# A minibinder against a PIN domain-containing protein

The target was a PIN domain-containing protein, possibly a single domain of it. Its site spanned helices and loops bearing both nonpolar and charged side chains.

Target sequence: MEDQDIDYFFDTYAVIEIIAGNSAYHNFTSKPPTITIFNLSEIYFIALKKLGEVKANEIYNEYFQCVVEISEEVLKGAMKFKLENNKKRLSYADCIGYIYSIRNKMKFLTGDKEFRGLKNVEFVK

Starting binder, 63 residues: METAEELARKVEEALERGADPEAVKEYIIDFYRRNKERLTPRDKLMVKFAIFRAGYNPYEILD

A model of the two together, with the target as the first chain:
Amino acid sequence: MEDQDIDYFFDTYAVIEIIAGNSAYHNFTSKPPTITIFNLSEIYFIALKKLGEVKANEIYNEYFQCVVEISEEVLKGAMKFKLENNKKRLSYADCIGYIYSIRNKMKFLTGDKEFRGLKNVEFVK
Amino acid sequence: METAEELARKVEEALERGADPEAVKEYIIDFYRRNKERLTPRDKLMVKFAIFRAGYNPYEILD
Repeated sequence: MEDQDIDYFFDTYAVIEIIAGNSAYHNFTSKPPTITIFNLSEIYFIALKKLGEVKANEIYNEYFQCVVEISEEVLKGAMKFKLENNKKRLSYADCIGYIYSIRNKMKFLTGDKEFRGLKNVEFVK
Repeated sequence: METAEELARKVEEALERGADPEAVKEYIIDFYRRNKERLTPRDKLMVKFAIFRAGYNPYEILD
């Protein structure tokens, strides 16, 4: 059983996999997820493309409630992290989410192998 | 009146006890259909997570 006292920041892919019904993620859904507005924008775009506007708006309204504010410290720290790892071409959203998770004592839930093995990462295929 | 939070807790407890996932699914669907008009978007997500935890795709069976 996964430790349900751990809070997770969800990368965009993790949210999309949950929406698609991927059972690998069901142990991470005992609490509402944490995301940023950048994750939500990506989620909405993918939902529009795959599911159409009606379903995408439903998903948007539901996940908007999970959006957290991005402090200056998180934003600047995330951009320093992105620069330090520039060759990996990590997205802005992922870097912000990852640094948010570290600064807020959460784990970064991701299927992106570029984050595999980094501290505070829960890697799920 | 039962809240989405109470529903989510009951579902988690039932699954931990080894309840039949199909029975859990029917309970959640009934709750959702009875309460859909009054549920906030946050509550709807919690109900959908409960369906997902029971082993079903909520975007296939709750609409």

All structures and binding outcomes here were computed, not measured. Each candidate was compared with the parent sequence, the best design up to that point.

## p.Phe52Arg/p.Arg53Gln/p.Tyr59Phe

Placed in the starting binder, these substitutions shifted predicted binding unfavorably and were dropped. In binder helix 3, Phe52 had lain against target Ile18, Gly21, Asn22, Tyr25, His26 and Thr29, and Arg53 had hydrogen-bonded to the His26 backbone. Binder loop residue Tyr59 had hydrogen-bonded to target Glu62. No reliable pose emerged to separate their effects.

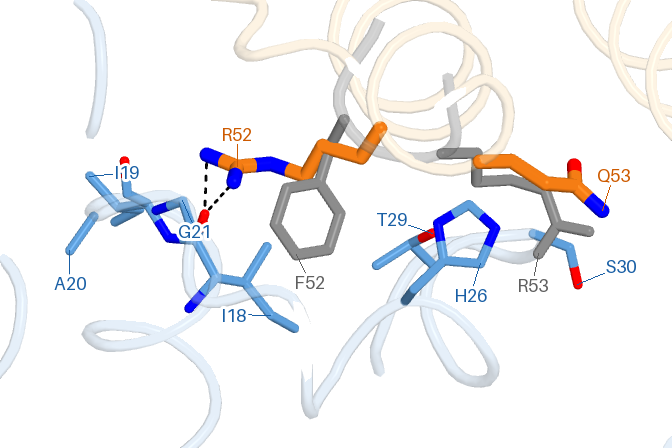
p.Phe52Arg/p.Arg53Gln, with old side chains gray, new ones orange, and target residues including Ile18, His26 and Thr29 blue. These views use one predicted model apiece and draw its polar contacts as dashes; the text follows the consensus of the predictions, so the two can differ.

## p.Phe52Ala

This substitution yielded a tighter predicted binder, which became the parent sequence. Alanine kept only target Thr29 from the ring's packing partners, but binder Pro41, Arg42 and Phe49 gained contacts with target Glu62, Pro32 and Phe10, respectively. Removing bulk may have let helix 3 settle differently.

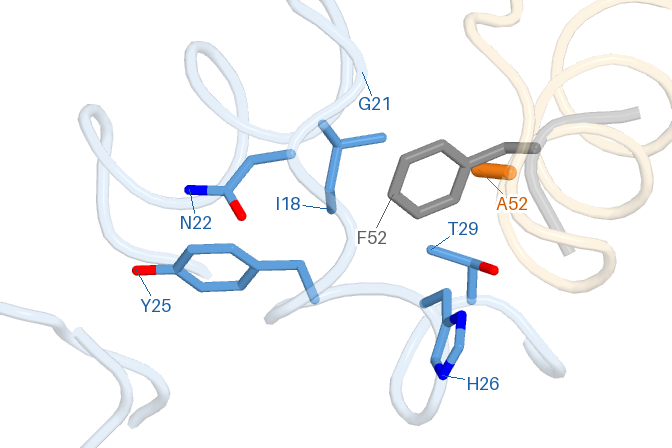
p.Phe52Ala beside target Ile18, Tyr25, His26 and Thr29.

## p.Leu45Gln

This substitution was expected to lower affinity sharply and was discarded. Leu45, in binder helix 3, had nestled against target Pro33, Glu62 and Tyr63. A polar amide may have replaced that packing poorly, though the complex could not be modelled confidently.

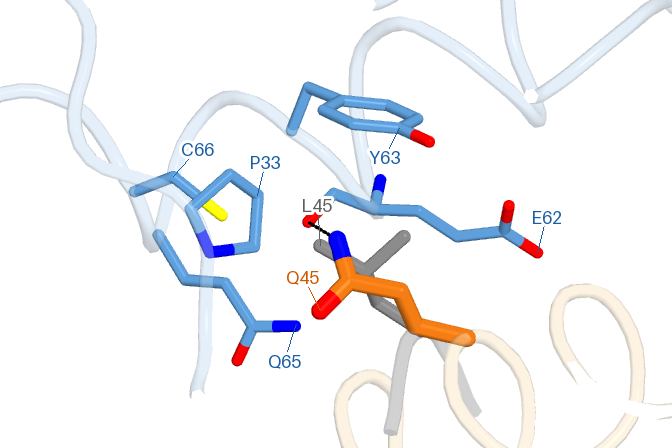
p.Leu45Gln near target Pro33, Glu62 and Tyr63.

## p.Pro41Asn

Relative to the parent sequence, this substitution made the predicted interaction neither clearly stronger nor weaker, so proline stayed. In binder helix 3, asparagine kept contact with target Asn61 but lost Glu62, while binder Tyr59 gained target Glu58, perhaps an even trade.

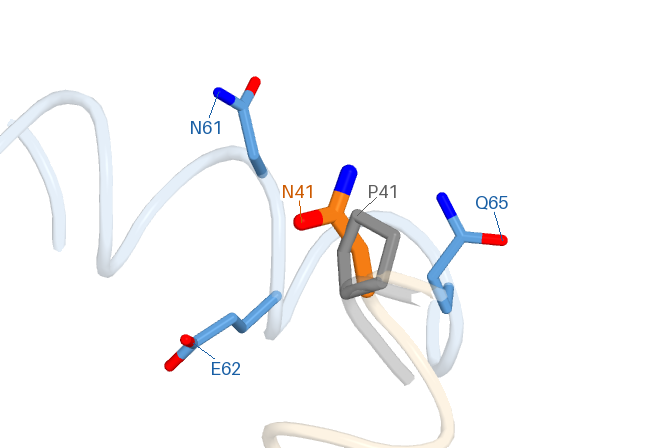
p.Pro41Asn with target Asn61, Glu62 and Gln65.

## p.Lys48Leu

Placed in the parent sequence, this substitution shifted predicted binding very unfavorably and was dropped. Lys48, in binder helix 3, had formed salt bridges with target Glu58 and Glu62. Leucine offered those carboxylates no charge, a likely reason that no dependable pose was found.

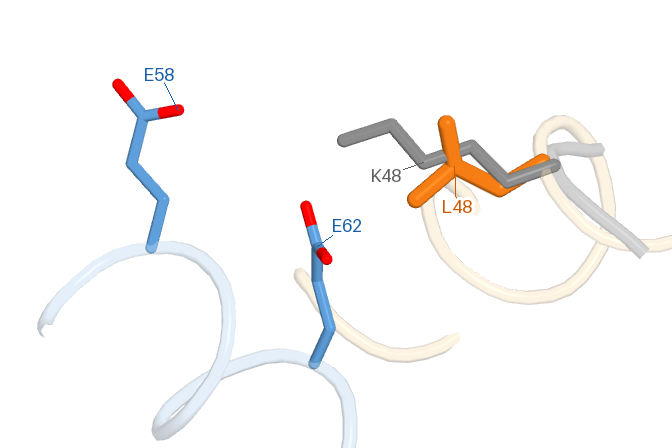
p.Lys48Leu with target Glu58 and Glu62.

## p.Ala52Arg/p.Tyr59Phe/p.Asp63Gln

These substitutions yielded a much looser predicted binder and were discarded. They put a long cation where alanine had touched target Thr29. They also removed the binder loop's means of hydrogen-bonding to target Glu62 and pairing with target Lys55. Any of these could have mattered, and the pose was uncertain.

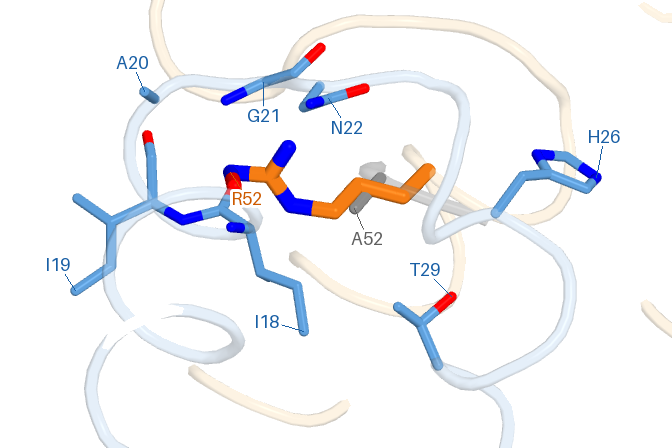
p.Ala52Arg near target Ile18, His26 and Thr29.

## p.Leu45Ile/p.Arg53Glu/p.Asn57His

This set was expected to lower affinity greatly and was not kept. Binder Leu45 had rested against target Pro33, Glu62 and Tyr63, while binder Arg53 and Asn57 had made backbone-mediated hydrogen bonds with target Thr29 and Ala20. Without a trustworthy pose, altered branching, reversed charge and the added ring all remained possible causes.

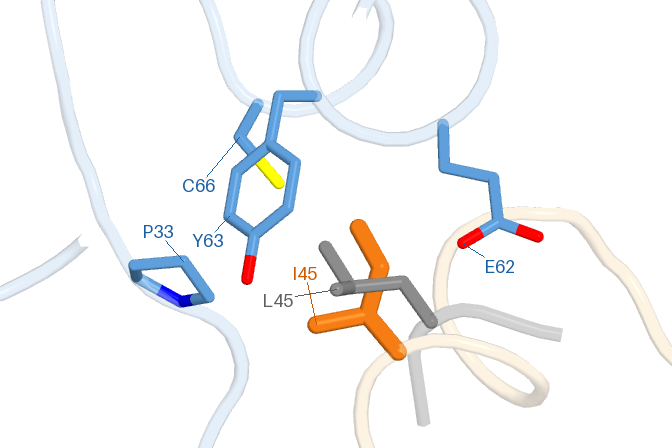
p.Leu45Ile beside target Pro33, Glu62 and Tyr63.

## p.Gly55Leu

This substitution made the modelled interaction weaker, so glycine stayed. Leucine packed against target His26, which glycine had only grazed. That added contact did not explain the decline; the binder loop may have needed glycine's backbone freedom.

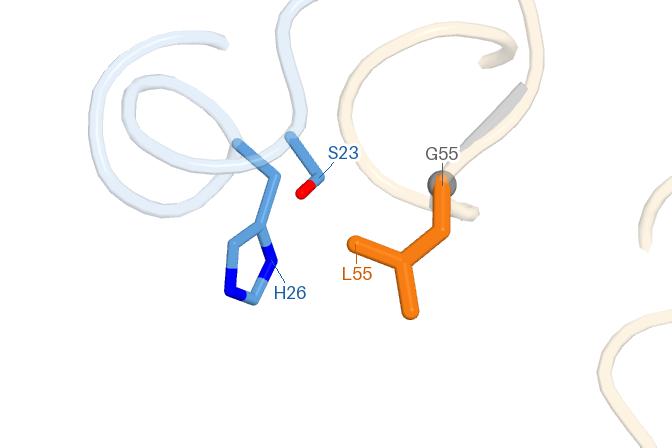
p.Gly55Leu with target Ser23 and His26.

## p.Asn57Lys

Placed in the binder loop, this substitution shifted predicted binding favorably and was carried forward. Asparagine had hydrogen-bonded to the target's Ala20 backbone and touched Gly21, whereas lysine packed against Ala20. Binder Tyr59 gained contact with target Glu58 and a backbone hydrogen bond to target Lys55. These gains possibly outweighed the contacts that binder Ala52 and Arg53 lost with target Thr29.

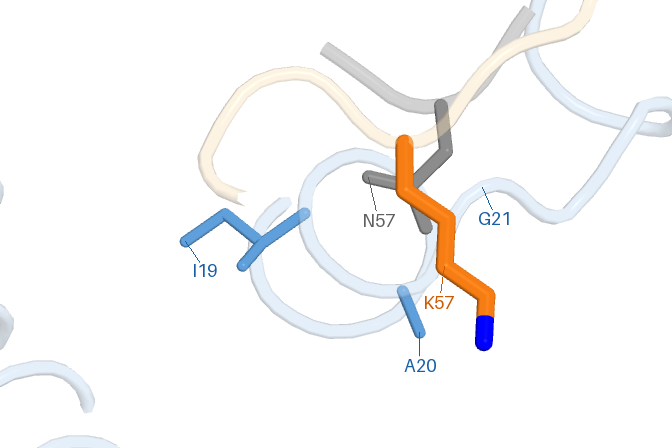
p.Asn57Lys near target Ile19, Ala20 and Gly21.

## p.Pro58Trp

This substitution yielded a looser predicted binder and was dropped. The loop proline had touched target Ile19, whereas tryptophan reached target Lys55 and Ile59. Despite gains elsewhere, binder Pro41 and Arg42 lost target Gln65, and binder Leu45 lost target Pro33, suggesting that the large ring displaced helix 3.

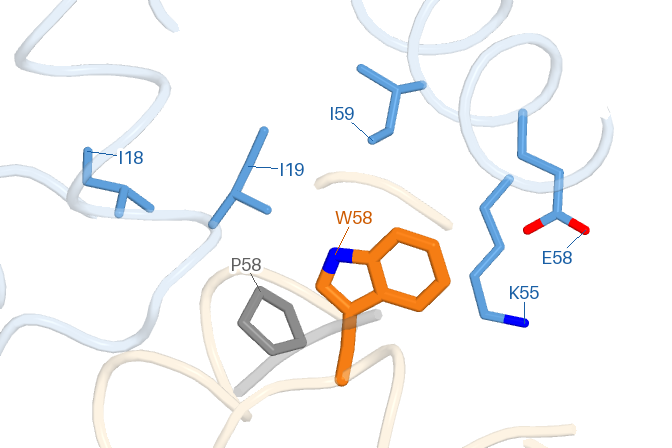
p.Pro58Trp with target Ile19, Lys55 and Ile59.

## p.Leu45Asn

This substitution was expected to lower affinity substantially and was discarded. Asparagine still touched target Glu62 and hydrogen-bonded to its backbone, but lost leucine's contacts with target Pro33 and Tyr63. The short polar side chain apparently could not make up for that packing.

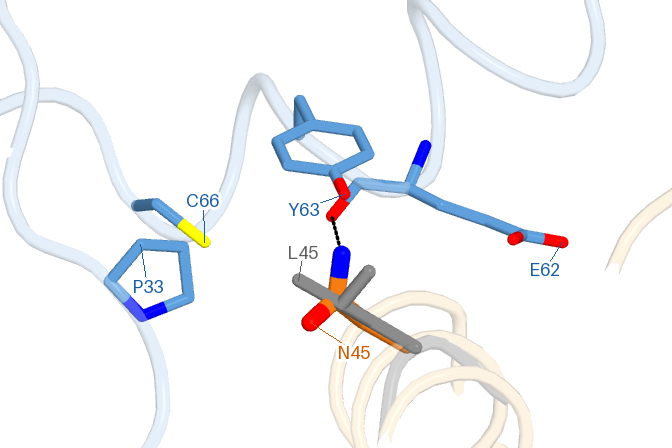
p.Leu45Asn beside target Pro33, Glu62 and Tyr63.

## p.Leu45Gln/p.Ala52Phe/p.Ile61Thr

Relative to the parent sequence, these substitutions made the predicted interaction stronger, and all were kept. Where alanine had made only glancing contact, binder Phe52 again covered the target surface around Ile18, Tyr25 and Thr29, adding a backbone hydrogen bond to His26. Binder Arg53 regained its bond to that histidine's backbone. Binder Gln45 retained target Pro33 and Tyr63, while loop position 61 made no lasting contact with either side chain.

Gln45 and Phe52 had each been disfavored earlier, so their value seemingly depended on the surrounding sequence. No single substitution could be credited.

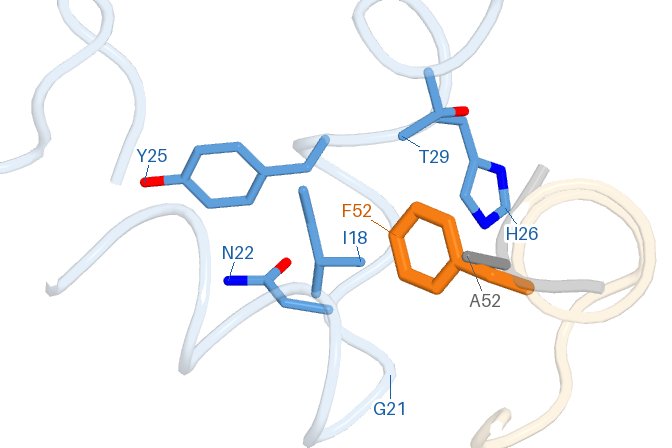
p.Ala52Phe near target Ile18, Tyr25, His26 and Thr29.

## p.Pro41Gln

Placed in the parent sequence, this substitution shifted predicted binding favorably and was retained. Proline had touched target Gln65, whereas glutamine lay against target Asn61. Tyr32, in binder helix 2, also gained a hydrogen bond to target Glu58, so some benefit may have been indirect.

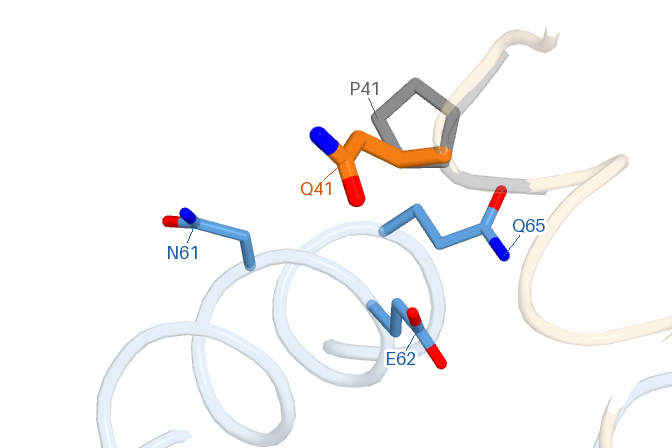
p.Pro41Gln with target Asn61, Glu62 and Gln65.

## p.Arg53Gln

This substitution yielded a far looser predicted binder, so arginine stayed. Binder Arg53 had hydrogen-bonded to the backbone of target His26. Glutamine may have lacked the necessary reach or charge, although no reliable pose was available to confirm this.

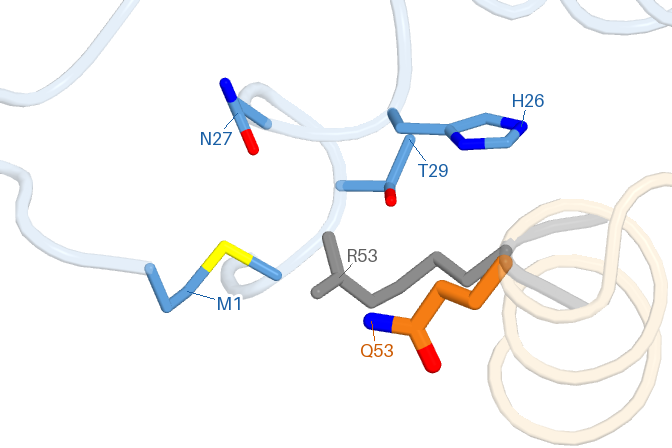
p.Arg53Gln laid onto the parent sequence's pose, near target His26, Asn27 and Thr29.

## p.Phe52Tyr

This substitution was expected to lower affinity and was dropped. Tyrosine preserved the ring's packing and added hydrogen bonds to the target backbone at Asn22, Tyr25 and His26, but binder Tyr32 lost its bond to target Glu58. That loss, or the cost of stripping water from the hydroxyl, may have outweighed the additions.

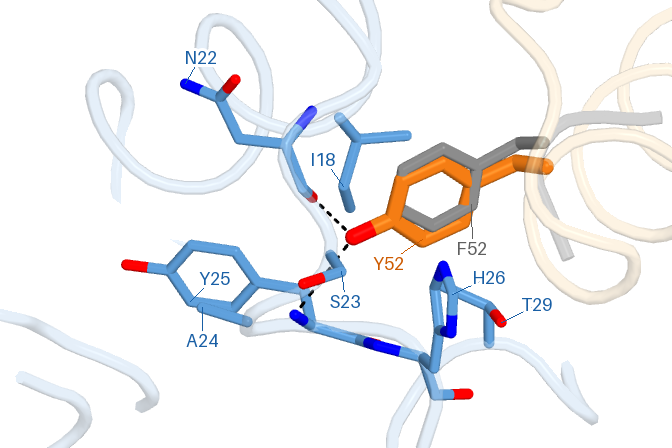
p.Phe52Tyr beside target Asn22, Tyr25 and His26.

## p.Lys48His/p.Phe49Leu/p.Phe52Tyr

Together these substitutions made the modelled interaction much weaker, and none was kept. Binder His48 replaced lysine's salt bridges with a hydrogen bond to target Glu62. Binder Leu49 kept target Thr29 but lost phenylalanine's contacts with Ile18 and Pro33. Binder Tyr52, already unfavorable alone, again bonded to the target backbone. Lost charge pairing and packing plausibly deepened the decline.

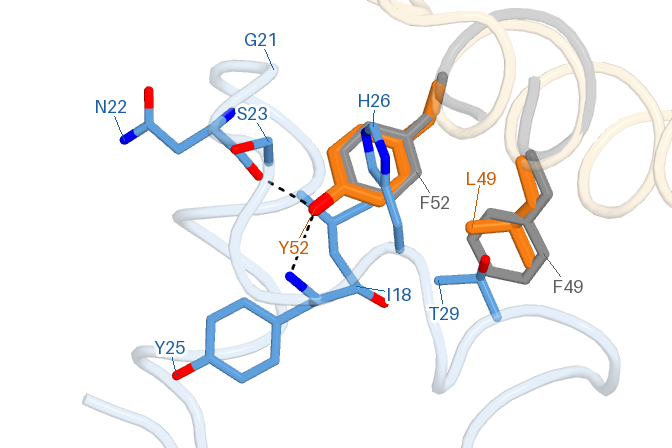
p.Phe49Leu/p.Phe52Tyr near target Ile18, Tyr25, His26 and Thr29.

## The resulting design: p.Pro41Gln/p.Leu45Gln/p.Asn57Lys/p.Ile61Thr

The candidate that introduced p.Pro41Gln was the best overall, with predicted binding far better than the start and a confidently modelled interface.

Final sequence: METAEELARKVEEALERGADPEAVKEYIIDFYRRNKERLTQRDKQMVKFAIFRAGYKPYETLD

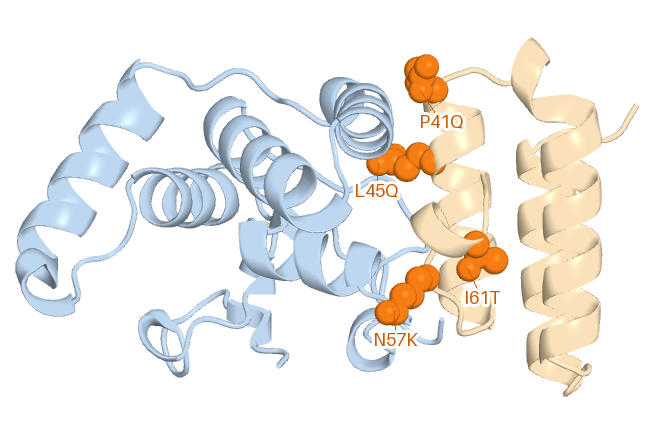
The final complex, with the target pale blue, the binder pale orange and side chains differing from the start as orange spheres.

## What the predictions favored

The predictions favored long, positively charged side chains in binder helix 3: Lys48 opposite target Glu58 and Glu62, and Arg53 at the target's His26 backbone. Binder Phe49 and Phe52 supplied aromatic packing around target Ile18 and Thr29, although alanine had been preferred at 52 in the starting background. Binder position 45 appeared to need enough length to reach target Pro33 and Tyr63, with glutamine succeeding only alongside other substitutions. Glutamine was favored at 41.

In the binder loop, Lys57 and Pro58 packed against target Ala20 and Ile19. Binder Tyr59 combined ring packing with a hydrogen bond to target Glu62, and binder Asp63 paired with target Lys55, though neither was tested alone.

The predictions disfavored the neutral replacements tried at binder positions 48 and 53, bulky residues at 55 and 58, asparagine at 45 and tyrosine at 52, even where these added contacts or hydrogen bonds.